# Fitting a nanobody to the helices and strand edge of a bacterial isomerase

The site on bacterial (4S)-4-hydroxy-5-phosphonooxypentane-2,3-dione isomerase posed a mixed chemical problem. Its helices set hydrophobic side chains among charges of both signs, while a neighboring strand offered backbone hydrogen bonds. A binder had to cover the greasy surface without stranding polar groups away from water.

Target sequence: MYAVTVRFEINPETADAFLDLMRQNARASVRDEPGCHQFDVCTDADRPGEVFLYEIYDDRAAFEAHLTTAHFISFEAASAPFVSDKQVQCFARVDQ

Starting nanobody: QVQLVESGGGLVQAGGSLRLSCAASGSISRILLMGWYRQAPGKQRELVAVISNVGTTIYADSVEGRSTISSDNAKNTVYLQLSSLKPEDTAVYYCNADLWLESNENQLYDYWGQGTQVTVSS

In silico complex, binder last:
């Protein structure tokens, strides 16, 4: 298993629009990618400008395949104006 | 650090052609996906074309048949040939790359260029 965490800083005033795009990407990832097993979208009402993703893939190759999907590319294009910071961290070992 | 520099934008007549280029510089381990997005005034940023490190290409429907994306991996450069240009192709065109840095292959980095203006007159 290969884990990916993503931390977004977004404009709180447009958070609903960002989250609508993100939920579409998350659902498509789990539905349409055999190598994507989990895609959690995490938020906290006390921090409305922060969004955290927890993603589980078969391996690094499955994560790299995710980046070439139509749903990810569409999400990245549409969401870019809402995002002030993005950090993507990858973990090669997942103890479950 | 990584820098993406676009060039080739400008003013062109409808029916004309342009070639855009984007060069990535810095301590890059590997570029996974590189390509072009555009944003017209008052619209969302949209895909134009992307190319992966294995040569897979994806085009937006609005430019399919009128565009060709290609890469020169030795120069970390992507090219977009646009032809049969229409006034609705007028936008700022942004280069984007998803990549691994030599210093840290446990973080994926996403870089955007500053954009290049394309204006298509009737």
């Amino acid at each position: 298993m290969y884990a990916v965490t993503v931390r977004f800083e977004i404009n709180p005033e447009t958070a609903d629009a960002f989250l609508d795009l993100m939920r579409q990407n998350a659902r498509a990832s789990v539905r349409d990618e055999p190598g994507c097993h989990q895609f959690d979208v995490c938020t906290d009402a006390d921090r409305p400008g922060e969004v955290f993703l927890y993603e589980i893939y078969d391996d690094r190759a499955a994560f790299e395949a995710h980046l070439t999907t139509a749903h990810f590319i569409s999400f990245e294009a549409a969401s870019a104006p809402f995002v002030s910071d993005k950090q993507v961290q990858c973990f090669a070992r997942v103890d479950q | 650090q990584v820098q993406l520099v676009e060039s080739g934008g400008g003013l062109v007549q409808a029916g004309g052609s342009l070639r855009l280029s984007c060069a990535a510089s810095g301590s890059i381990s590997r570029i996974l996906l590189m390509g072009w997005y555009r944003q017209a005034p008052g619209k969302q940023r949209e895909l134009v074309a992307v190319i992966s490190n294995v040569g897979t290409t994806i085009y937006a429907d609005s430019v399919e048949g009128r565009s060709t994306i290609s890469s020169d991996n030795a120069k970390n450069t992507v090219y977009l040939q646009l032809s049969s240009l229409k006034p609705e192709d007028t936008a700022v065109y942004y280069c984007n790359a998803d990549l691994w840095l030599e210093s840290n292959e446990n973080q994926l980095y996403d870089y955007w260029g500053q954009g290049t203006q394309v204006t298509v007159s009737s």

All structures and binding outcomes here came from computation, not experiment. A script chose the mutations, each made on the running best nanobody. Residues are numbered sequentially along each chain, not by an antibody scheme.

## 1. S52P and L108R

Ser52 in CDR2 grazed target Thr68, while Leu108 in CDR3 lay against target Phe63, Leu67 and Val88. With both mutations included, the binder was predicted to underperform the running best, still the starting design. Pro52 and Arg108 kept those contacts, and binder Asp110 gained a salt bridge to target Lys86. However, Arg108 put a positive charge on a hydrophobic patch near that lysine, a plausible cost.

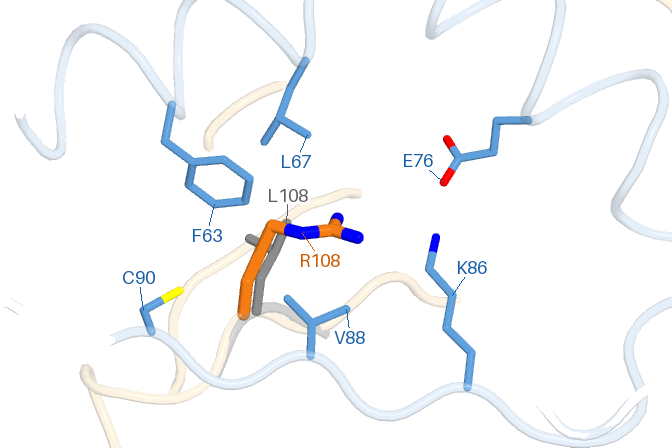
L108R beside target Phe63, Leu67, Lys86 and Val88, with the old side chain gray, the new one orange and target residues blue. The close-ups each come from a single predicted structure, whose polar contacts are dashed; the description keeps to bonds found in a majority of the models.

## 2. E105P

Glu105 in CDR3 formed a salt bridge with target Arg60. Taken on its own, E105P appeared to favor predicted binding, and it was carried forward. A backbone hydrogen bond to Arg60 replaced the bridge, and binder Gln107 left target Gln89. Proline may have steadied the loop in a useful shape.

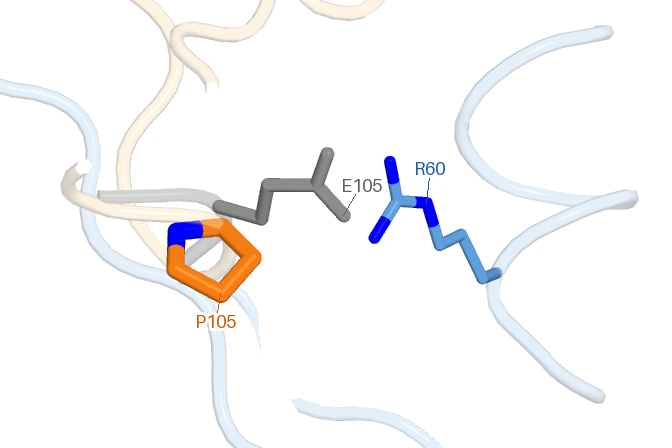
E105P beside target Arg60.

## 3. L32F and L33W

In CDR1, Leu32 rested on target Glu64 and Leu33 on target Ile73. In the model, this mutant engaged the target less strongly than the running best did. Phe32 added target Leu67, while Trp33 traded Ile73 for Glu76. One or both rings may have been too bulky against the helices.

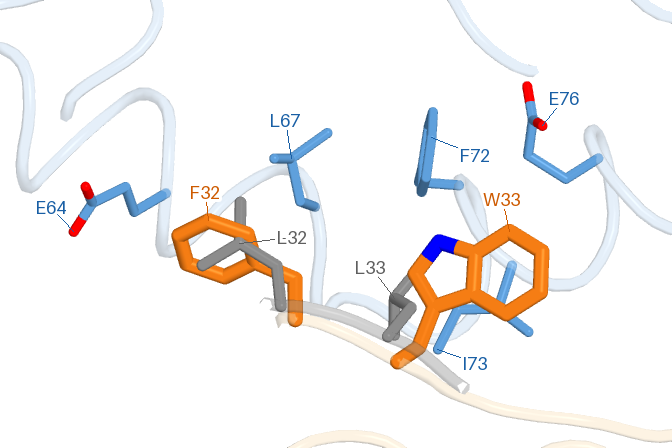
L32F and L33W near target Glu64, Leu67, Ile73 and Glu76.

## 4. I58A and L108M

Ile58 in CDR2 touched target Ala70 and Ile73, and Leu108 covered target Phe63, Leu67 and Val88. Carrying both mutations, the binder was expected to fall behind the running best. Ala58 lost Ala70 and Met108 lost Phe63, although binder Thr56 settled against target Thr68. Thinner hydrophobic coverage probably outweighed that gain.

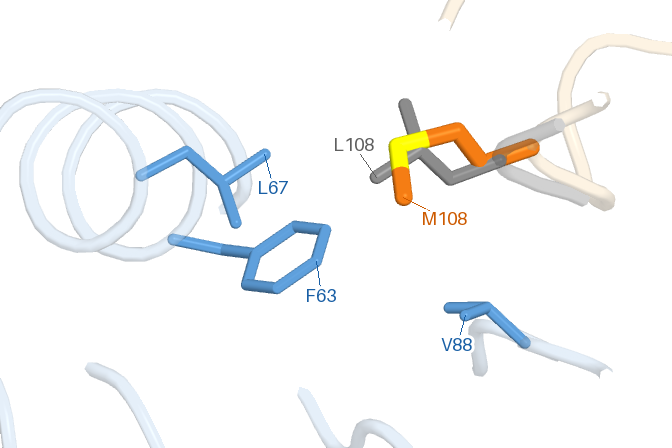
L108M against target Phe63, Leu67 and Val88.

## 5. L33W and L108V

Leu33 met target Ile73, and Leu108 spanned target Phe63, Leu67 and Val88. Taken together, the mutations appeared to disfavor modelled binding strongly. Trp33 only brushed the helices, Val108 lost Leu67, and binder Pro105 lost its hydrogen bond to target Arg60. The likely trouble was size: excess at one position, too little reach at the other, or both.

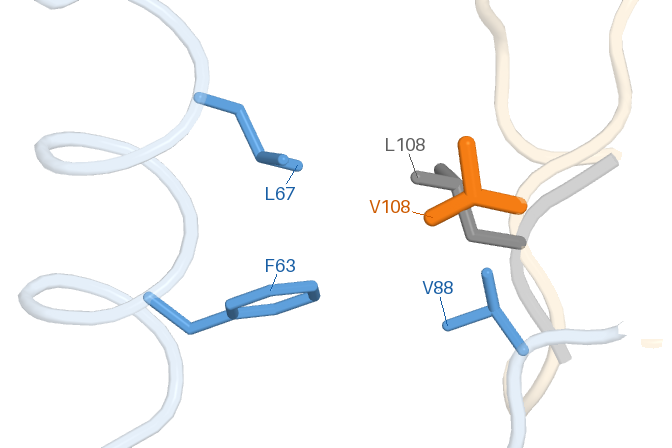
L108V against target Phe63, Leu67 and Val88.

## 6. R30Y and V50L

Arg30 in CDR1 formed a salt bridge with target Glu64, near the like charge of target Arg60. Val50 in CDR2 touched target Ile73. This mutant was predicted to engage less strongly than the running best. Tyr30 lay against Glu64 and hydrogen-bonded to it, while Leu50 scarcely met Ile73. The poorer fit at position 50 was a possible cause.

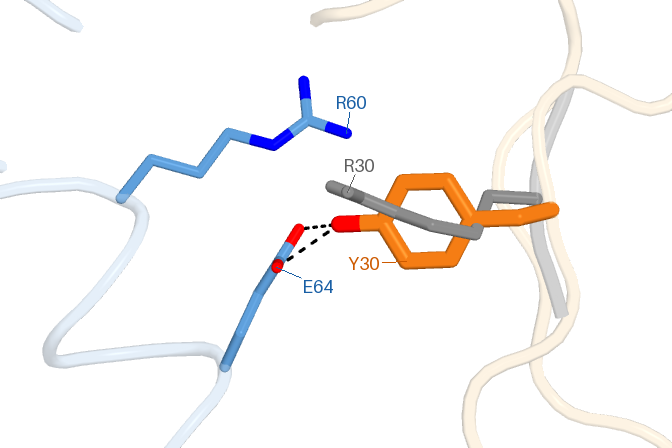
R30Y near target Arg60 and Glu64.

## 7. R30M and L33V

Arg30 paired with target Glu64, and Leu33 leaned on target Ile73. With these two mutations present, the binder was computed to underperform the running best. Met30 found no lasting partner, Val33 only skimmed target Leu67 and Thr68, and binder Pro105 lost its hydrogen bond. Valine may have been too short to replace leucine.

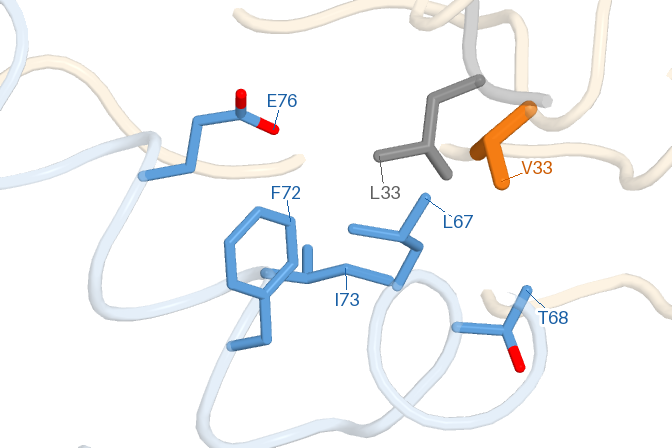
L33V among target Leu67, Thr68 and Ile73.

## 8. R30K and Q107D

Arg30 bridged to target Glu64, while Gln107 in CDR3 lightly touched target Val88. As a pair, the mutations appeared neutral for predicted binding and were not kept. Lys30 preserved the bridge, and Asp107 rested on target Gln89. Both positions seemed to accept another polar side chain.

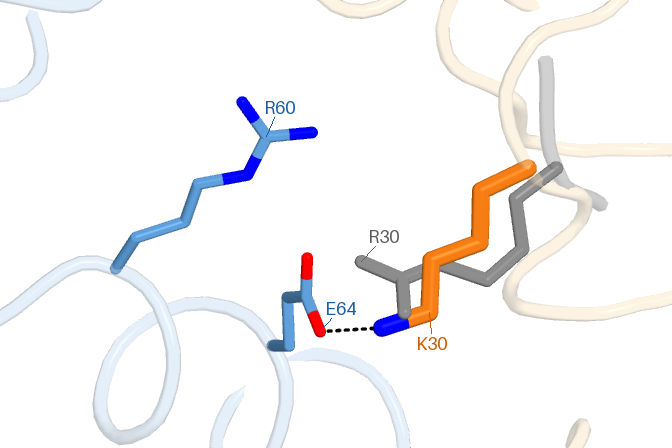
R30K near target Arg60 and Glu64.

## 9. V50W

Val50 sat against target Ile73. The V50W mutant engaged the target far less strongly in the model than the running best did. Trp50 contacted target Glu76 instead. Its large ring probably could not fit where valine had, consistent with the loosened contact seen with leucine.

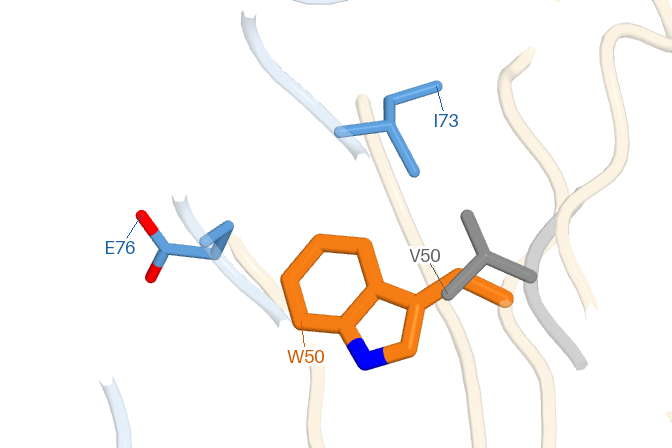
V50W beside target Ile73 and Glu76.

## 10. R30S

Arg30 lay near both an attractive charge, target Glu64, and a repulsive one, target Arg60. With R30S included, the binder was predicted to track the running best closely, and arginine stayed. Ser30 made no persistent contact. The salt bridge therefore seemed dispensable, perhaps offset by the repulsion, which shifted suspicion in mutants 6 and 7 toward V50L and L33V.

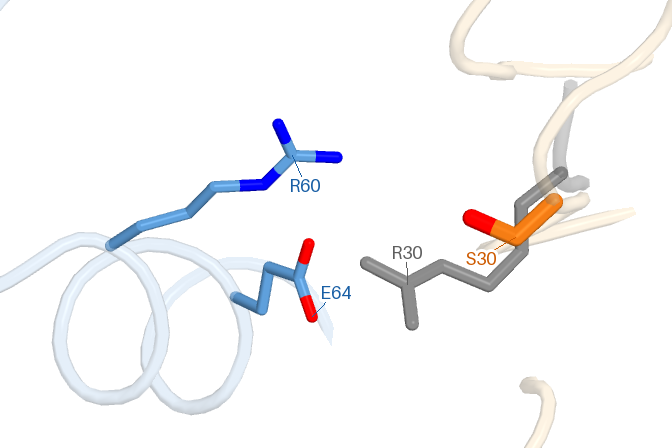
R30S near target Arg60 and Glu64.

## 11. S52I

Ser52 rested against target Thr68 in the running best. By itself, S52I appeared to disfavor computed binding severely. The mutant could not be placed reliably on the target, so no contacts explained the result. A bulky, beta-branched side chain may have crowded this spot.

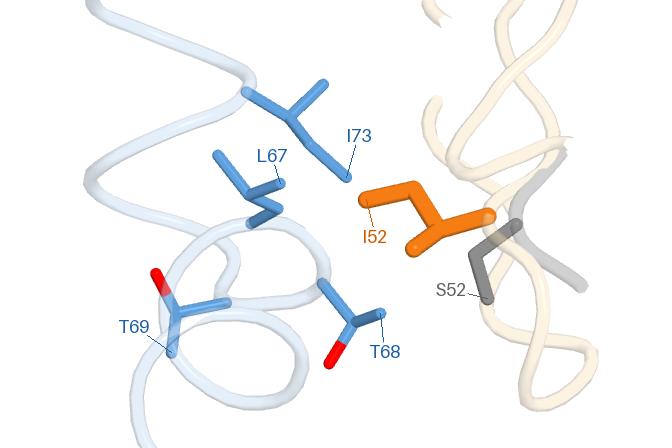
S52I laid onto the earlier design's pose, near target Leu67, Thr68, Thr69 and Ile73.

## 12. L33Y and L108I

Leu33 contacted target Ile73, and Leu108 contacted target Phe63, Leu67 and Val88. This mutant was predicted to engage much less strongly than the running best. Tyr33 shifted to target Phe72 and Glu76, hydrogen-bonding to the latter, while Ile108 lost Leu67. Since isoleucine matches leucine in size, that lost contact hinted that shape mattered, though either mutation could have driven the decline.

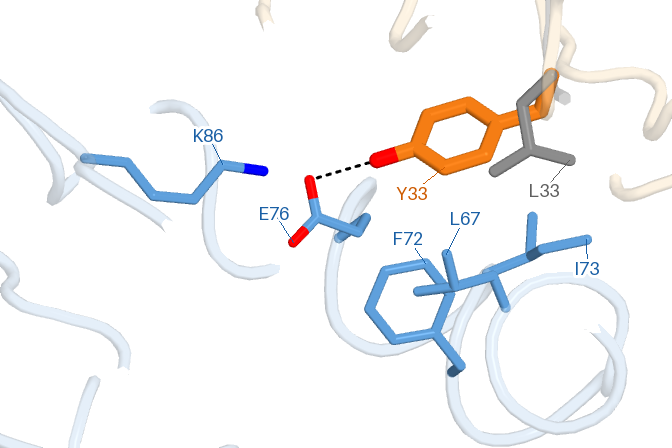
L33Y among target Phe72, Ile73 and Glu76.

## 13. L33Q and I58N

Leu33 and Ile58 both touched target Ile73, and Ile58 also reached target Ala70. With both replaced, the binder was expected to fall far short of the running best. Gln33 hydrogen-bonded to the backbone of target Leu67, Asn58 retained only Ile73, and binder Pro105 lost its hydrogen bond. Polar amides probably made poor cover for this hydrophobic surface.

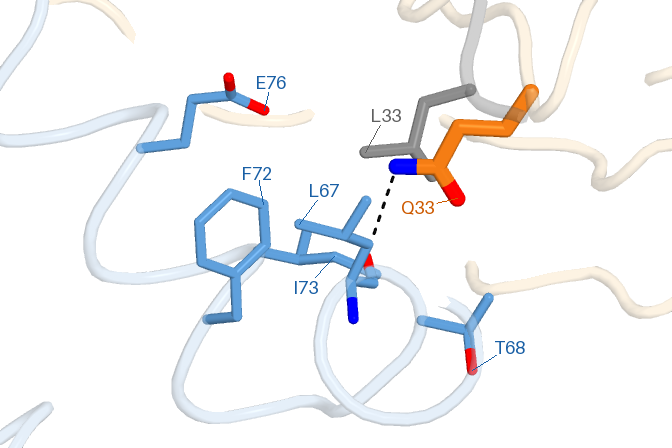
L33Q near target Leu67 and Ile73.

## 14. T56N and N106M

Thr56 in CDR2 grazed target Thr68, and Asn106 in CDR3 shared a backbone hydrogen bond with target Cys90. Together, the mutations appeared to disfavor predicted binding. Met106 kept that bond, but Asn56 had no stable contact. Binder Leu47 moved from target Ala77 to Ile73, and binder Pro105 lost its hydrogen bond. This suggested a shifted pose, attributable to neither mutation alone.

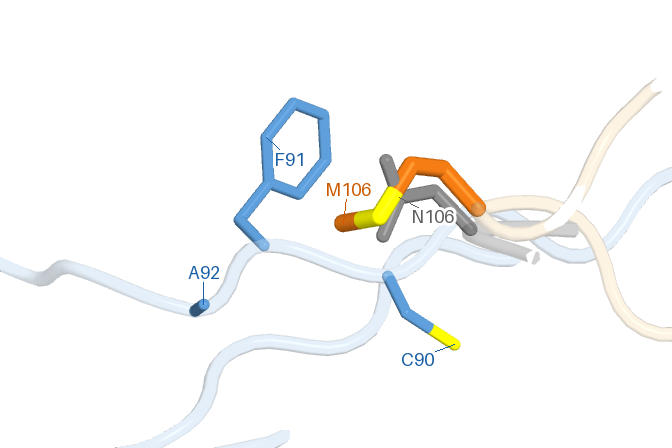
N106M beside target Cys90, Phe91 and Ala92.

## 15. D98R and L108V

Asp98 in CDR3 sat near the like charge of target Glu76, while Leu108 covered target Phe63, Leu67 and Val88. The modelled mutant engaged less strongly than the running best did. Arg98 formed a salt bridge with Glu76, but Val108 kept only Leu67. The new ion pair may not have repaid the lost packing.

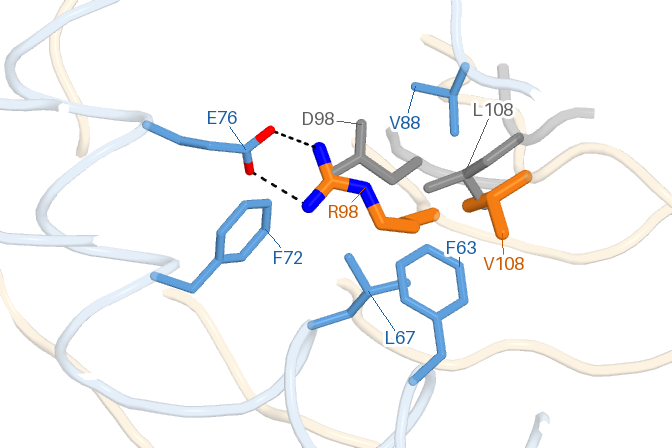
L108V and D98R with target Phe63, Leu67, Glu76 and Val88.

## 16. L32N and N106L

Leu32 lay against target Glu64, and Asn106 paired through its backbone with target Cys90. With both mutations included, the binder was predicted to outbind the running best by a wide margin, and both were carried forward. Asn32 now touched target Leu67, while Leu106 kept the backbone bond and added packing against Cys90. Either that packing or the removal of a greasy group from beside a carboxylate could have helped.

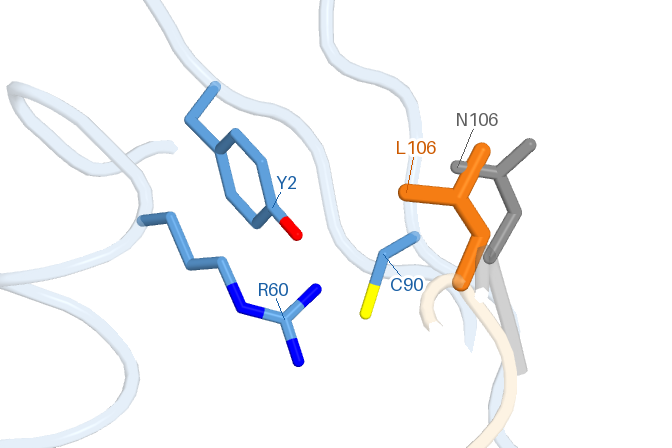
N106L among target Tyr2, Arg60 and Cys90.

## 17. L106N

Leu106 met target Cys90 through both packing and a backbone hydrogen bond. Taken on its own, the reversion appeared neutral for predicted binding, so leucine stayed. Asn106 kept only the bond, and binder Gln107 regained target Gln89. Because the advantage survived without Leu106, L32N probably supplied most of the preceding gain.

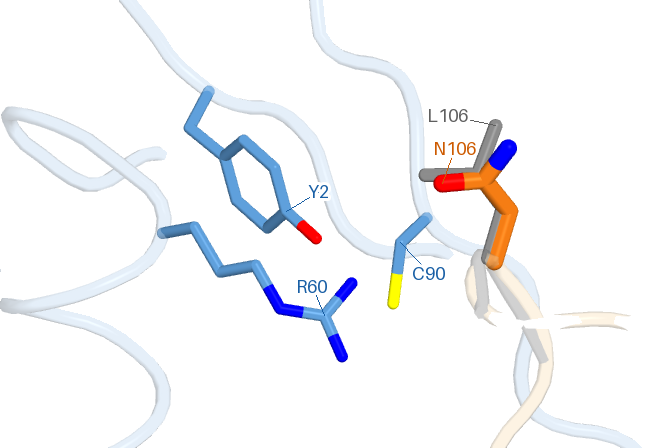
L106N among target Tyr2, Arg60 and Cys90.

## 18. S52P and D98L

Ser52 now touched target Ile73, and Asp98 formed a salt bridge with target Lys86 while close to target Glu76. This mutant was predicted to engage more strongly than the running best, and replaced it. Pro52 kept Ile73, although binder Thr56 lost it. Leu98 settled against target Phe72, and binder Asp110 took over the Lys86 bridge. Trading charge repulsion for hydrophobic contact was a plausible benefit, but neither mutation was tested alone.

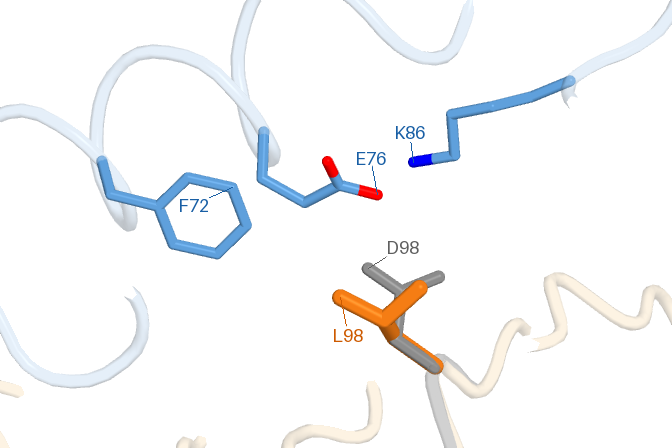
D98L near target Phe72, Glu76 and Lys86.

## The resulting design

The best design overall carried L32N, S52P, D98L, E105P and N106L. Its interface was modelled with confidence, and its predicted binding was far better than that of the starting nanobody.

Final sequence: QVQLVESGGGLVQAGGSLRLSCAASGSISRINLMGWYRQAPGKQRELVAVIPNVGTTIYADSVEGRSTISSDNAKNTVYLQLSSLKPEDTAVYYCNALLWLESNPLQLYDYWGQGTQVTVSS

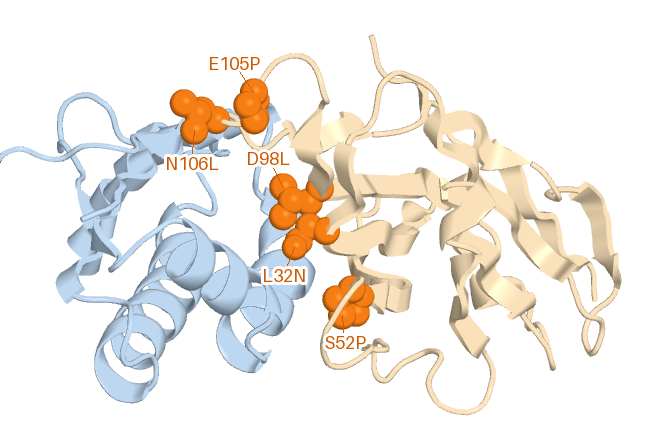
The whole final complex, with the target pale blue, the binder pale orange and side chains that differ from the start as orange spheres.

## What this target wants from a binder

The predictions favored a CDR3 that paired with the target strand, joining the backbones of binder residues 106 and 108 to target Cys90 and Val88. Position 106 accepted leucine or asparagine, but every mutant replacing Leu108 fared worse, always with a second mutation present. Proline was favored at 105, as was leucine at 98 together with proline at 52. Binder Trp100 covered target Arg60, Phe63 and Cys90 but was never varied.

Against the helices, the models favored moderate aliphatic side chains: binder Leu33, Val50 and Ile58, of which only Val50 was mutated alone. These first clustered around target Ile73 and ended up spread along the stretch from Ile73 to Ala77. Binder position 32 preferred asparagine to leucine, while position 30 did not need its salt bridge.

The predictions argued against large rings at binder positions 33 and 50, isoleucine at 52, shorter or polar replacements at 33 and 58, and charge or beta-branching at 108. A new hydrogen bond or salt bridge was generally a poor trade for well-fitted hydrophobic contact.